# Reading the surface of ThiS with an antibody

Picture a glutamate on a beta strand, its negative charge set between an oily leucine and isoleucine. That is the landmark of our site on ThiS, a sulfur carrier protein from Capsulimonas, and our binder is an antibody Fv. The structures are models, so take every outcome as computed rather than measured.

Here is the target: MKIIVNGDERACDEGATIGSFLEGRNLPSKMVVVEYNGEILRRELYGETSLSEGDVLEIVQMMAGG

And the starting design: VH: QVQLVQSGAEVKKPGSSVKVSCKASGGSINDFAVSWVRQAPGQGLEWMGWIIPLLGLINYAQKFQGRVIITADESSNTAYMELNSLKSEDTAVYYCAKQDLKKIGPGRYSFSSTFDIWGQGTMVTVSS VL: DIVLTQTPLSLPVSLGDQASISCRSSQSSPDKYAENREHWYLQKPGQSPKLLIYKLSNRASGVPDRFSGSGSGTDFTLKISRVEAEDLGVYFCSQGSFISSITFGAGTKLELK

Backbone model:
């Protein structure tokens, strides 16, 4: 299935979650903040949030030092 | 309703820094995001960055990354913008503006990119 | 970063005229939430900007119904059906999201002929 991530189309597996998507890209959930379909989600929700066709993710990496 | 009141006008030398305050009333600064937007004389609007104090998140415009520091102090209900290494091109009116943040459920927030309430502006003049 | 191109930059009118202001986004592949990111502001001389239209077509509180916003994809339009003296000033479109910079158009000055 296809989703939008930071403005670009990306393929992801059926049954993927935000959590599994981040793992597949080596993005530790501690180091990112995700906006899922217009909603900012806290990290506790990533593992239980299933992705669907056409979902829109905005992923911000937290930067140390500033 | 929420109001934003900014610190007074400042005159600065090139190479120095300025710190502008934005005090909120009628609501807690933890209930929304604060953006900083500047306007050079006779020019358009230029976004500098925002802070979401409740979530501990800050986003800077790339043009200002490394020169701008945006902070918030919950105890004084005040946001701050500090701009370093000032140049004459930094002469502008600096606005703070409110963006909505709405809790929709446990760990879920709606964040608006609209500026619904603006401070009165702070003129910063950089001249030798 | 996304660039917003406003046209015209100056719009001379007579009171009672229709006015139309365009805003074009450089974003090449807008997603299904693109309209939630498009807003309009009015700045009268000596004043702070004020929110006029948010999320493409919603009027802010107290904004008269002679103002309307529309658009799709990368092309957005603000219309004033009958310009009044209180409508004069500079209009800015804006676009932004959680990850992207918030960007303004260069402004359109609505002024009397």
């Amino acid at each position: 299935m296809k989703i939008i991530v930071n403005g670009d189309e990306r393929a992801c597996d059926e049954g993927a979650t935000i959590g599994s998507f981040l793992e597949g890209r080596n993005l530790p959930s501690k180091m990112v903040v995700v906006e899922y379909n217009g909603e900012i989600l806290r990290r506790e929700l990533y593992g239980e949030t299933s992705l669907s066709e056409g979902d829109v993710l905005e992923i911000v990496q937290m930067m140390a030092g500033g | 309703q929420v109001q934003l009141v900014q610190s007074g006008a400042e005159v600065k030398k090139p190479g120095s820094s300025v710190k502008v305050s934005c005090k909120a009333s009628g609501g807690s600064i933890n209930d929304f995001a604060v953006s900083w937007v500047r306007q050079a004389p006779g020019q358009g609007l230029e976004w500098m960055g925002w802070i979401i104090p409740l979530l501990g998140l800050i986003n800077y415009a790339q043009k200002f990354q490394g020169r701008v520091i945006i902070t918030a102090d919950e105890s004084s209900n005040t946001a701050y913008m500090e701009l370093n290494s000032l140049k004459s091109e930094d002469t502008a009116v600096y606005y703070c503006a409110k963006q909505d943040l709405k809790k929709i459920g446990p760990g879920r927030y709606s964040f608006s990119s609209t500026f619904d309430i603006w401070g009165q502006g702070t003129m910063v003049t950089v001249s030798s | 970063d996304i660039v917003l191109t406003q046209t015209p930059l100056s719009l001379p009118v007579s009171l009672g005229d229709q006015a139309s202001i365009s805003c074009r986004s450089s974003q090449s592949s807008p997603d299904k939430y693109a309209e939630n990111r498009e807003h309009w502001y009015l700045q009268k001389p000596g004043q702070s900007p004020k929110l006029l239209i948010y999320k493409l077509s919603n009027r802010a509180s107290g904004v008269p119904d002679r103002f309307s916003g529309s658009g799709s994809g990368t092309d957005f339009t603000l219309k004033i059906s009958r310009v009044e003296a209180e409508d004069l000033g500079v209009y800015f479109c804006s676009q932004g999201s959680f990850i992207s910079s918030i960007t303004f158009g260069a402004g359109t000055k609505l002024e009397l002929k």

Numbering runs sequentially along each chain. Antibody residues carry the label VH or VL, and unlabelled residues belong to ThiS.

Our glutamate is Glu58, and VL surrounds it. VH CDR-H3 runs along another strand, Glu39 to Leu41, and on to loop residue Arg42. Each candidate makes replacements in the best design so far, which we call the baseline.

## 1. VH R108Y and VL K32I

VH Arg108, in CDR-H3, forms a salt bridge with Glu39 and rests against Leu41 and Leu45. VL Lys32, in CDR-L1, touches Val56 and hydrogen-bonds to the Gly54 backbone.

With VH R108Y and VL K32I, the binder is predicted to bind far less tightly. No reliable pose emerges. Removing positive charges beside an acidic site may be costly, but we cannot separate the replacements.

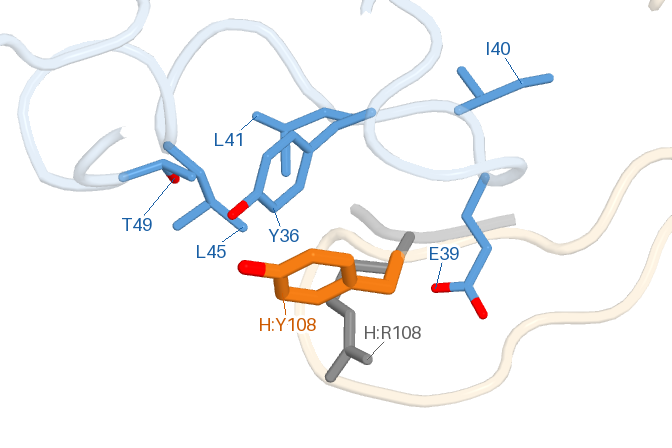
VH R108Y near Glu39, Leu41 and Leu45, with the old side chain gray, the new one orange and target residues blue. Throughout, dashed lines are the polar contacts of just the one model drawn; the text follows the consensus of the predictions, so the two can differ.

## 2. VH P106W and VL F98Y

VH Pro106, in CDR-H3, grazes Leu45. VL Phe98, in CDR-L3, lies against Val33, Glu35, Ile40 and Val60, its backbone bonded to Glu58.

So here's the deal with this variant: predicted binding is worse. VH Trp106 reaches Glu44 and Leu45, but VL Tyr98 only brushes Glu35, and VL Ile99 takes over much of its patch. Glu58 loses its bonds to VL Arg37 and VL Ser97. The added hydroxyl may suit this greasy spot poorly, though the tryptophan could contribute.

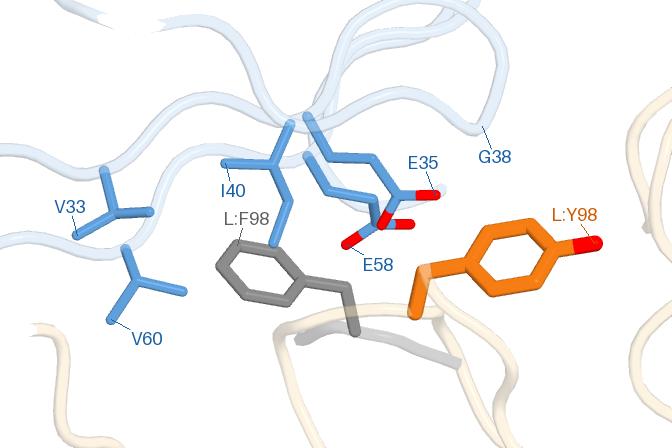
VL F98Y among Val33, Glu35, Ile40 and Val60.

## 3. VH S110R

VH Ser110, in CDR-H3, makes only glancing contact with Gly38.

As a result of VH S110R, predicted affinity is gained. The arginine forms a salt bridge with Glu39, probably because it has the reach and charge that serine lacks. This becomes the baseline.

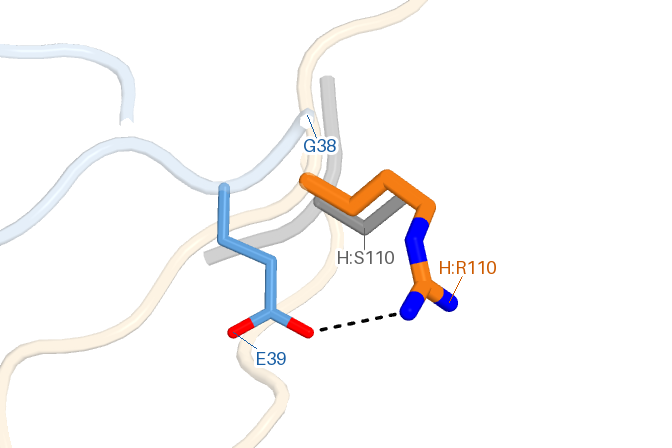
VH S110R beside Gly38 and Glu39.

## 4. VL F98V

VL Phe98 covers Val33, Glu35, Ile40, Glu58 and Val60.

With VL F98V, the modelled binder holds on far less tightly. Valine hardly reaches Glu35, and VL Ile99 shifts toward Val33 and Val34, losing its backbone bond to Glu58. Being hydrophobic is apparently not enough: the patch seems to need a broad, nonpolar ring.

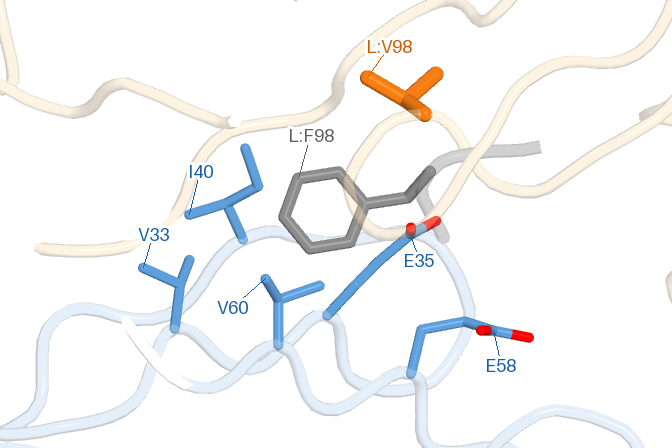
VL F98V with Val33, Glu35, Ile40, Glu58 and Val60.

## 5. VH I52L and VH L54V

In CDR-H2, VH Ile52 just grazes Ile40, and VH Leu54 does the same to Arg42.

This variant is predicted to bind worse. VH Leu52 has no lasting contact, while VH Val54 still skims Arg42. Such faint contacts do not explain the loss.

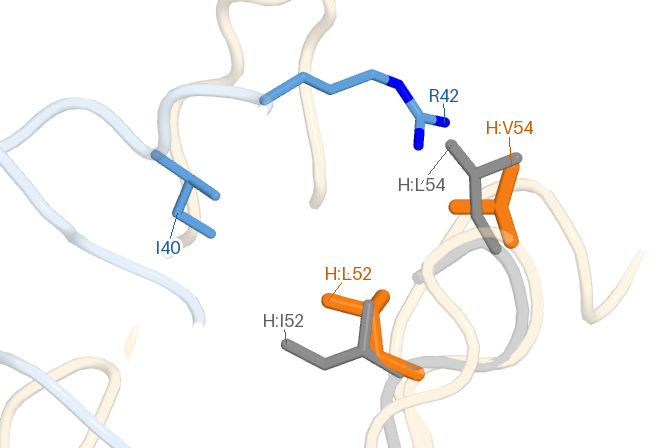
VH I52L and VH L54V near Ile40 and Arg42.

## 6. VH I104K

VH Ile104, in CDR-H3, leans on Glu39.

With VH I104K, predicted affinity is neither gained nor lost, and the baseline stays. Lysine leans there too, without a salt bridge. Perhaps VH Arg108 and VH Arg110 already satisfy that glutamate.

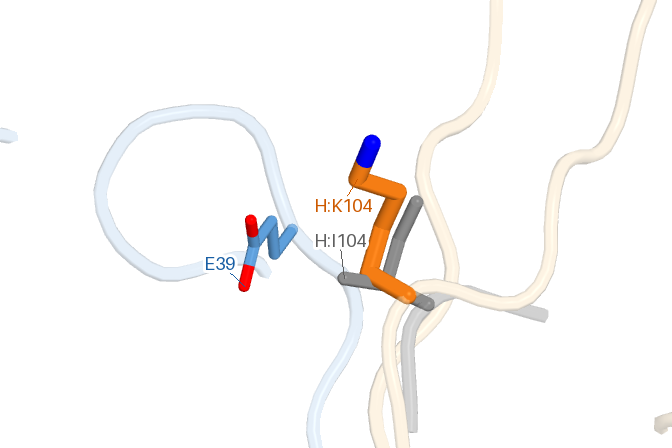
VH I104K next to Glu39.

## 7. VH Y109S

VH Tyr109, in CDR-H3, pairs backbone to backbone with Ile40, and also packs against and hydrogen-bonds to Arg42.

With VH Y109S, the binder is expected to bind less tightly. The backbone pairing survives, but the Arg42 contacts go, and VH Arg108 leaves Leu45. The ring probably helps brace the loop.

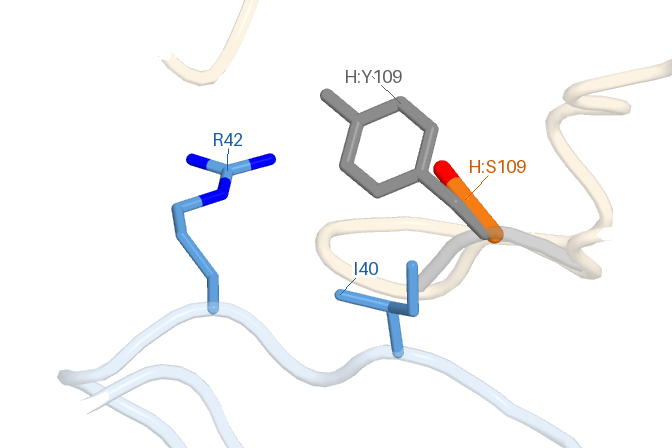
VH Y109S alongside Ile40 and Arg42.

## 8. VL F98Y and VL I99F

VL Phe98 fills the patch around Val33 and Ile40, while VL Ile99 touches Asn6, Glu58 and Val60. Both bond to Glu58 through their backbones.

Here's the deal with this pair: computed binding is worse. VL Tyr98 moves to Gly7 and Glu58, and VL Phe99 takes over Val33 and Glu35. CDR-L1 shifts, and Glu58 loses its bonds to VL Arg37 and VL Ser97. Both tyrosine candidates vacate the patch, suggesting an unwelcome hydroxyl, although neither tests it alone.

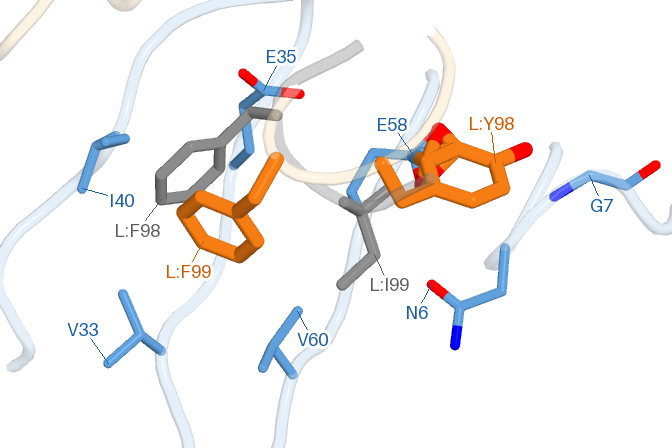
VL F98Y and VL I99F near Gly7, Val33, Glu35 and Glu58, with the old binder laid onto the new pose.

## 9. VL P30K

VL Pro30, in CDR-L1, rests on Ile4.

After VL P30K, predicted affinity is about the same, so we keep the baseline. The lysine finds no steady partner, which suggests that the Ile4 contact contributes little.

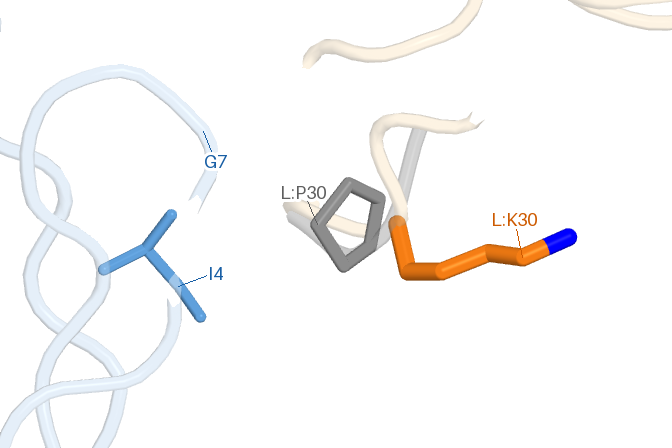
VL P30K near Ile4 and Gly7.

## 10. VH G107V and VH R108M

VH Gly107 pairs its backbone with that of Arg42. VH Arg108 bridges to Glu39 and lies against Leu41 and Leu45.

With VH G107V and VH R108M, modelled binding is far weaker, and no trustworthy pose remains. Methionine cannot form the salt bridge, and valine may forbid a backbone shape that glycine allows. Either could be responsible.

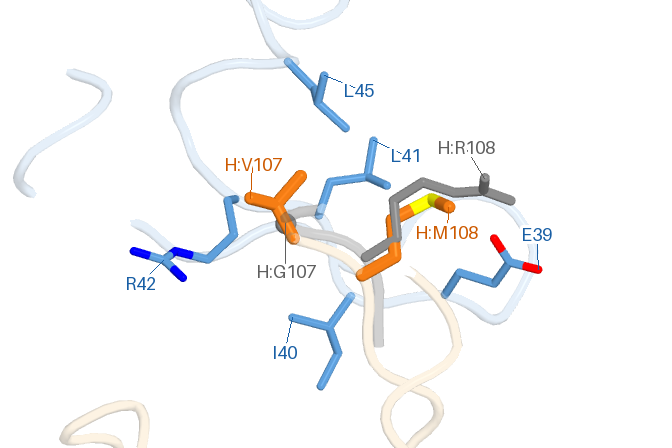
VH G107V and VH R108M by Glu39, Leu41, Arg42 and Leu45.

## 11. VL Y33H

VL Tyr33, in CDR-L1, lies across Asn37 and Val56.

The VL Y33H variant binds worse in the prediction. Histidine keeps Val56 but loses Asn37, presumably because the smaller ring cannot span both loops.

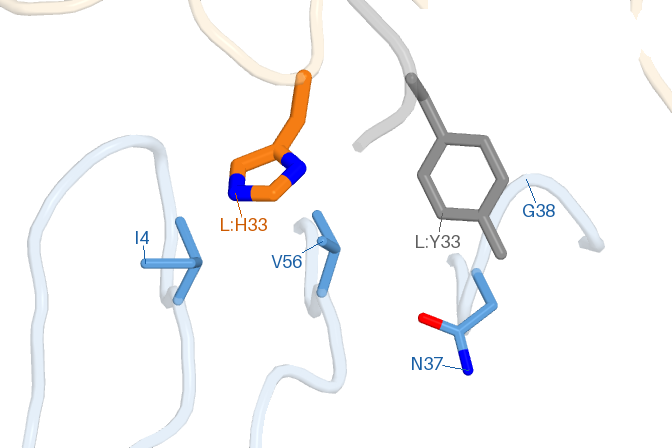
VL Y33H with Asn37 and Val56.

## 12. VH L54I and VL S97T

VH Leu54 skims Arg42, and VL Ser97, in CDR-L3, hydrogen-bonds to Glu58.

As a result of VH L54I and VL S97T, a great deal of predicted affinity is lost. VH Ile54 still skims Arg42, but VL Thr97 loses contact and CDR-L1 shifts. VL Arg37 and the VL Phe98 backbone also lose their bonds to Glu58. Threonine's extra methyl may crowd this network, though the VH replacement could share responsibility.

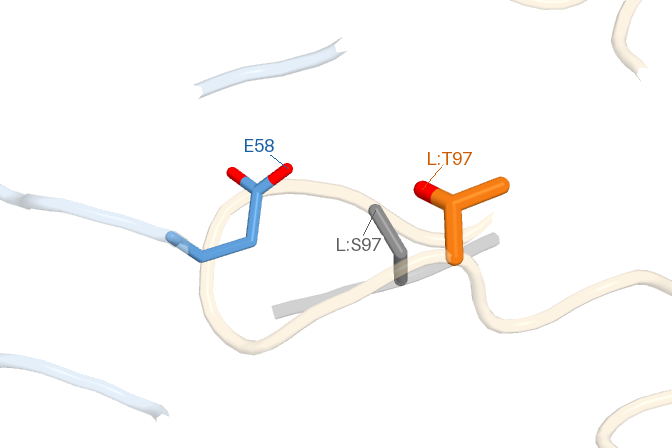
VL S97T beside Glu58.

## 13. VH F111H

VH Phe111, in CDR-H3, sits against Ile40.

With VH F111H, the binder is predicted to bind less tightly. Histidine keeps the contact, but a smaller, more polar ring is probably a poorer partner for isoleucine.

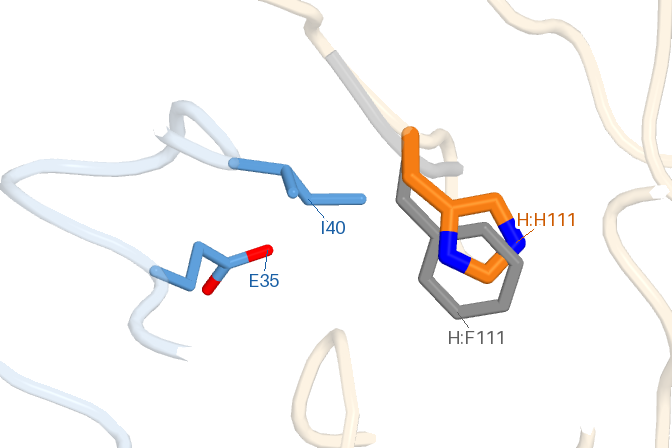
VH F111H near Glu35 and Ile40.

## 14. VL R37Y

VL Arg37, in CDR-L1, forms a salt bridge with Glu58.

So here's the deal with VL R37Y: predicted binding is far worse. Tyrosine makes no lasting contact, and Glu58 also loses its hydrogen bonds to VL Ser97, VL Phe98 and VL Ile99. The arginine seems to hold the glutamate where CDR-L3 can grip it.

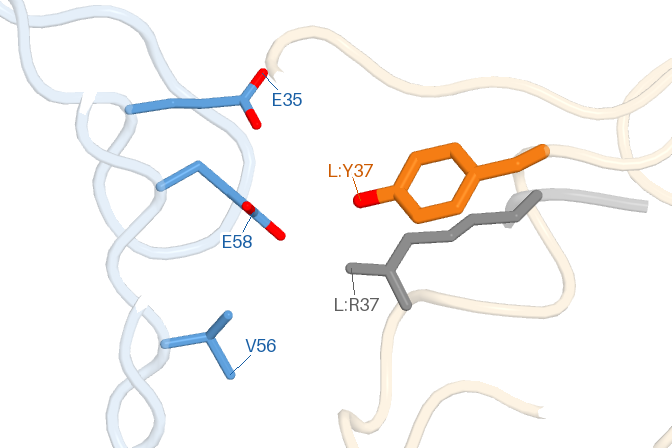
VL R37Y with Glu35, Val56 and Glu58.

## 15. VL S97G

VL Ser97 offers Glu58 a hydrogen bond.

As a result of VL S97G, computed affinity drops. Glycine loses contact, VL Arg37 switches from Glu58 to Glu35, and the VL Phe98 backbone bond disappears. Since the threonine candidate also disturbs this network, serine's particular size and hydroxyl may help organize it.

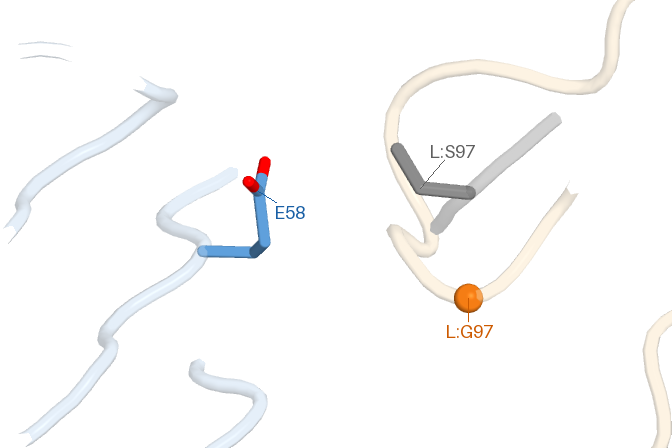
VL S97G next to Glu58.

## 16. VH L55F

VH Leu55, in CDR-H2, touches Ile40.

With VH L55F, the modelled binder holds on more tightly. Phenylalanine keeps Ile40 and adds Arg42, while VH Leu57 gains contact with Val60. A flat ring plausibly suits both the isoleucine and the arginine's long side chain. This is our new baseline.

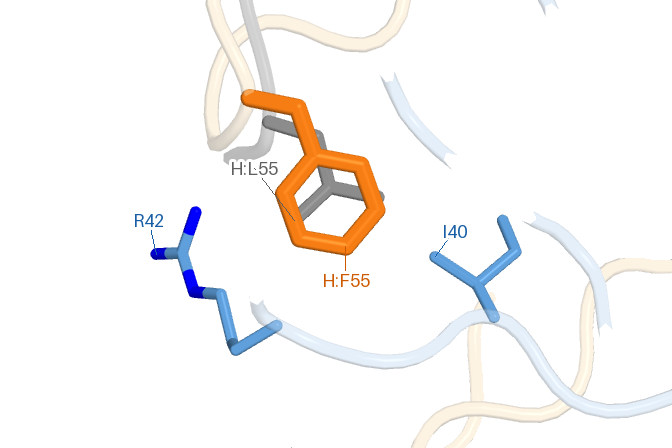
VH L55F against Ile40 and Arg42.

## 17. VH L57F and VH S113Y

VH Leu57, in CDR-H2, touches Val33, Val60 and Met62. VH Ser113, in CDR-H3, has no steady partner.

This variant is predicted to bind better, and we keep both replacements. VH Phe57 retains Val33 and Val60 but gives up Met62, while VH Tyr113 packs against Glu35 and hydrogen-bonds to it. VL Phe98 adds Val34, although VL Ser97 loses its Glu58 bond and VL Ile99 leaves Val60. Reaching Glu35 may help, but neither replacement is tested alone.

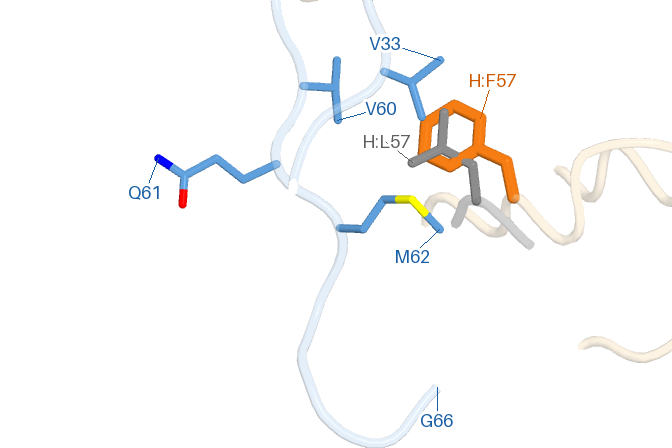
VH L57F near Val33, Val60 and Met62.

## What ThiS asks of a binder

The best design overall carries L55F, L57F, S110R and S113Y, all in VH. It has a confidently modelled interface and is predicted to bind far better than the start.

Its sequence is: VH: QVQLVQSGAEVKKPGSSVKVSCKASGGSINDFAVSWVRQAPGQGLEWMGWIIPLFGFINYAQKFQGRVIITADESSNTAYMELNSLKSEDTAVYYCAKQDLKKIGPGRYRFSYTFDIWGQGTMVTVSS VL: DIVLTQTPLSLPVSLGDQASISCRSSQSSPDKYAENREHWYLQKPGQSPKLLIYKLSNRASGVPDRFSGSGSGTDFTLKISRVEAEDLGVYFCSQGSFISSITFGAGTKLELK

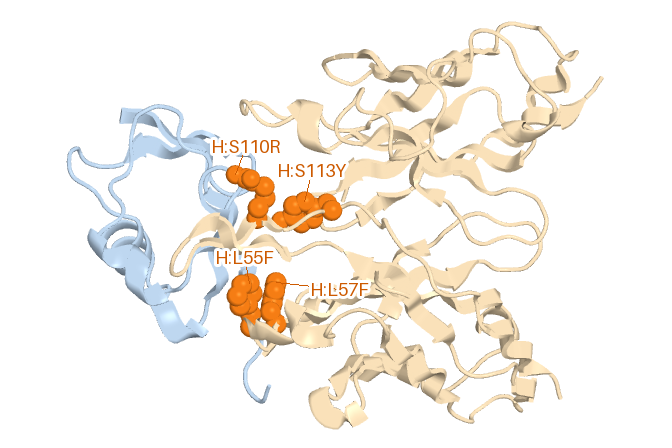
The final complex, with ThiS pale blue, the binder pale orange and side chains that differ from the start as orange spheres.

The predictions favor arginines facing the acids: VL Arg37 at Glu58, and VH Arg108 and VH Arg110 at Glu39. Across Val33, Ile40 and Val60, they favor nonpolar rings at VL Phe98, VH Phe111 and VH Phe55, and possibly VH Phe57. Tyrosine suits the polar edges, with VL Tyr33 at Asn37 and perhaps VH Tyr113 at Glu35.

They also favor keeping VH Gly107 and VH Tyr109, whose backbones pair with Arg42 and Ile40, and keeping VL Ser97, even though its own hydrogen bond proves dispensable.

What the predictions discourage is shrinking the rings, making the phenylalanines more polar, removing those arginines or unsettling the network around Glu58. Extra positive charge appears to help only where it finds a salt bridge.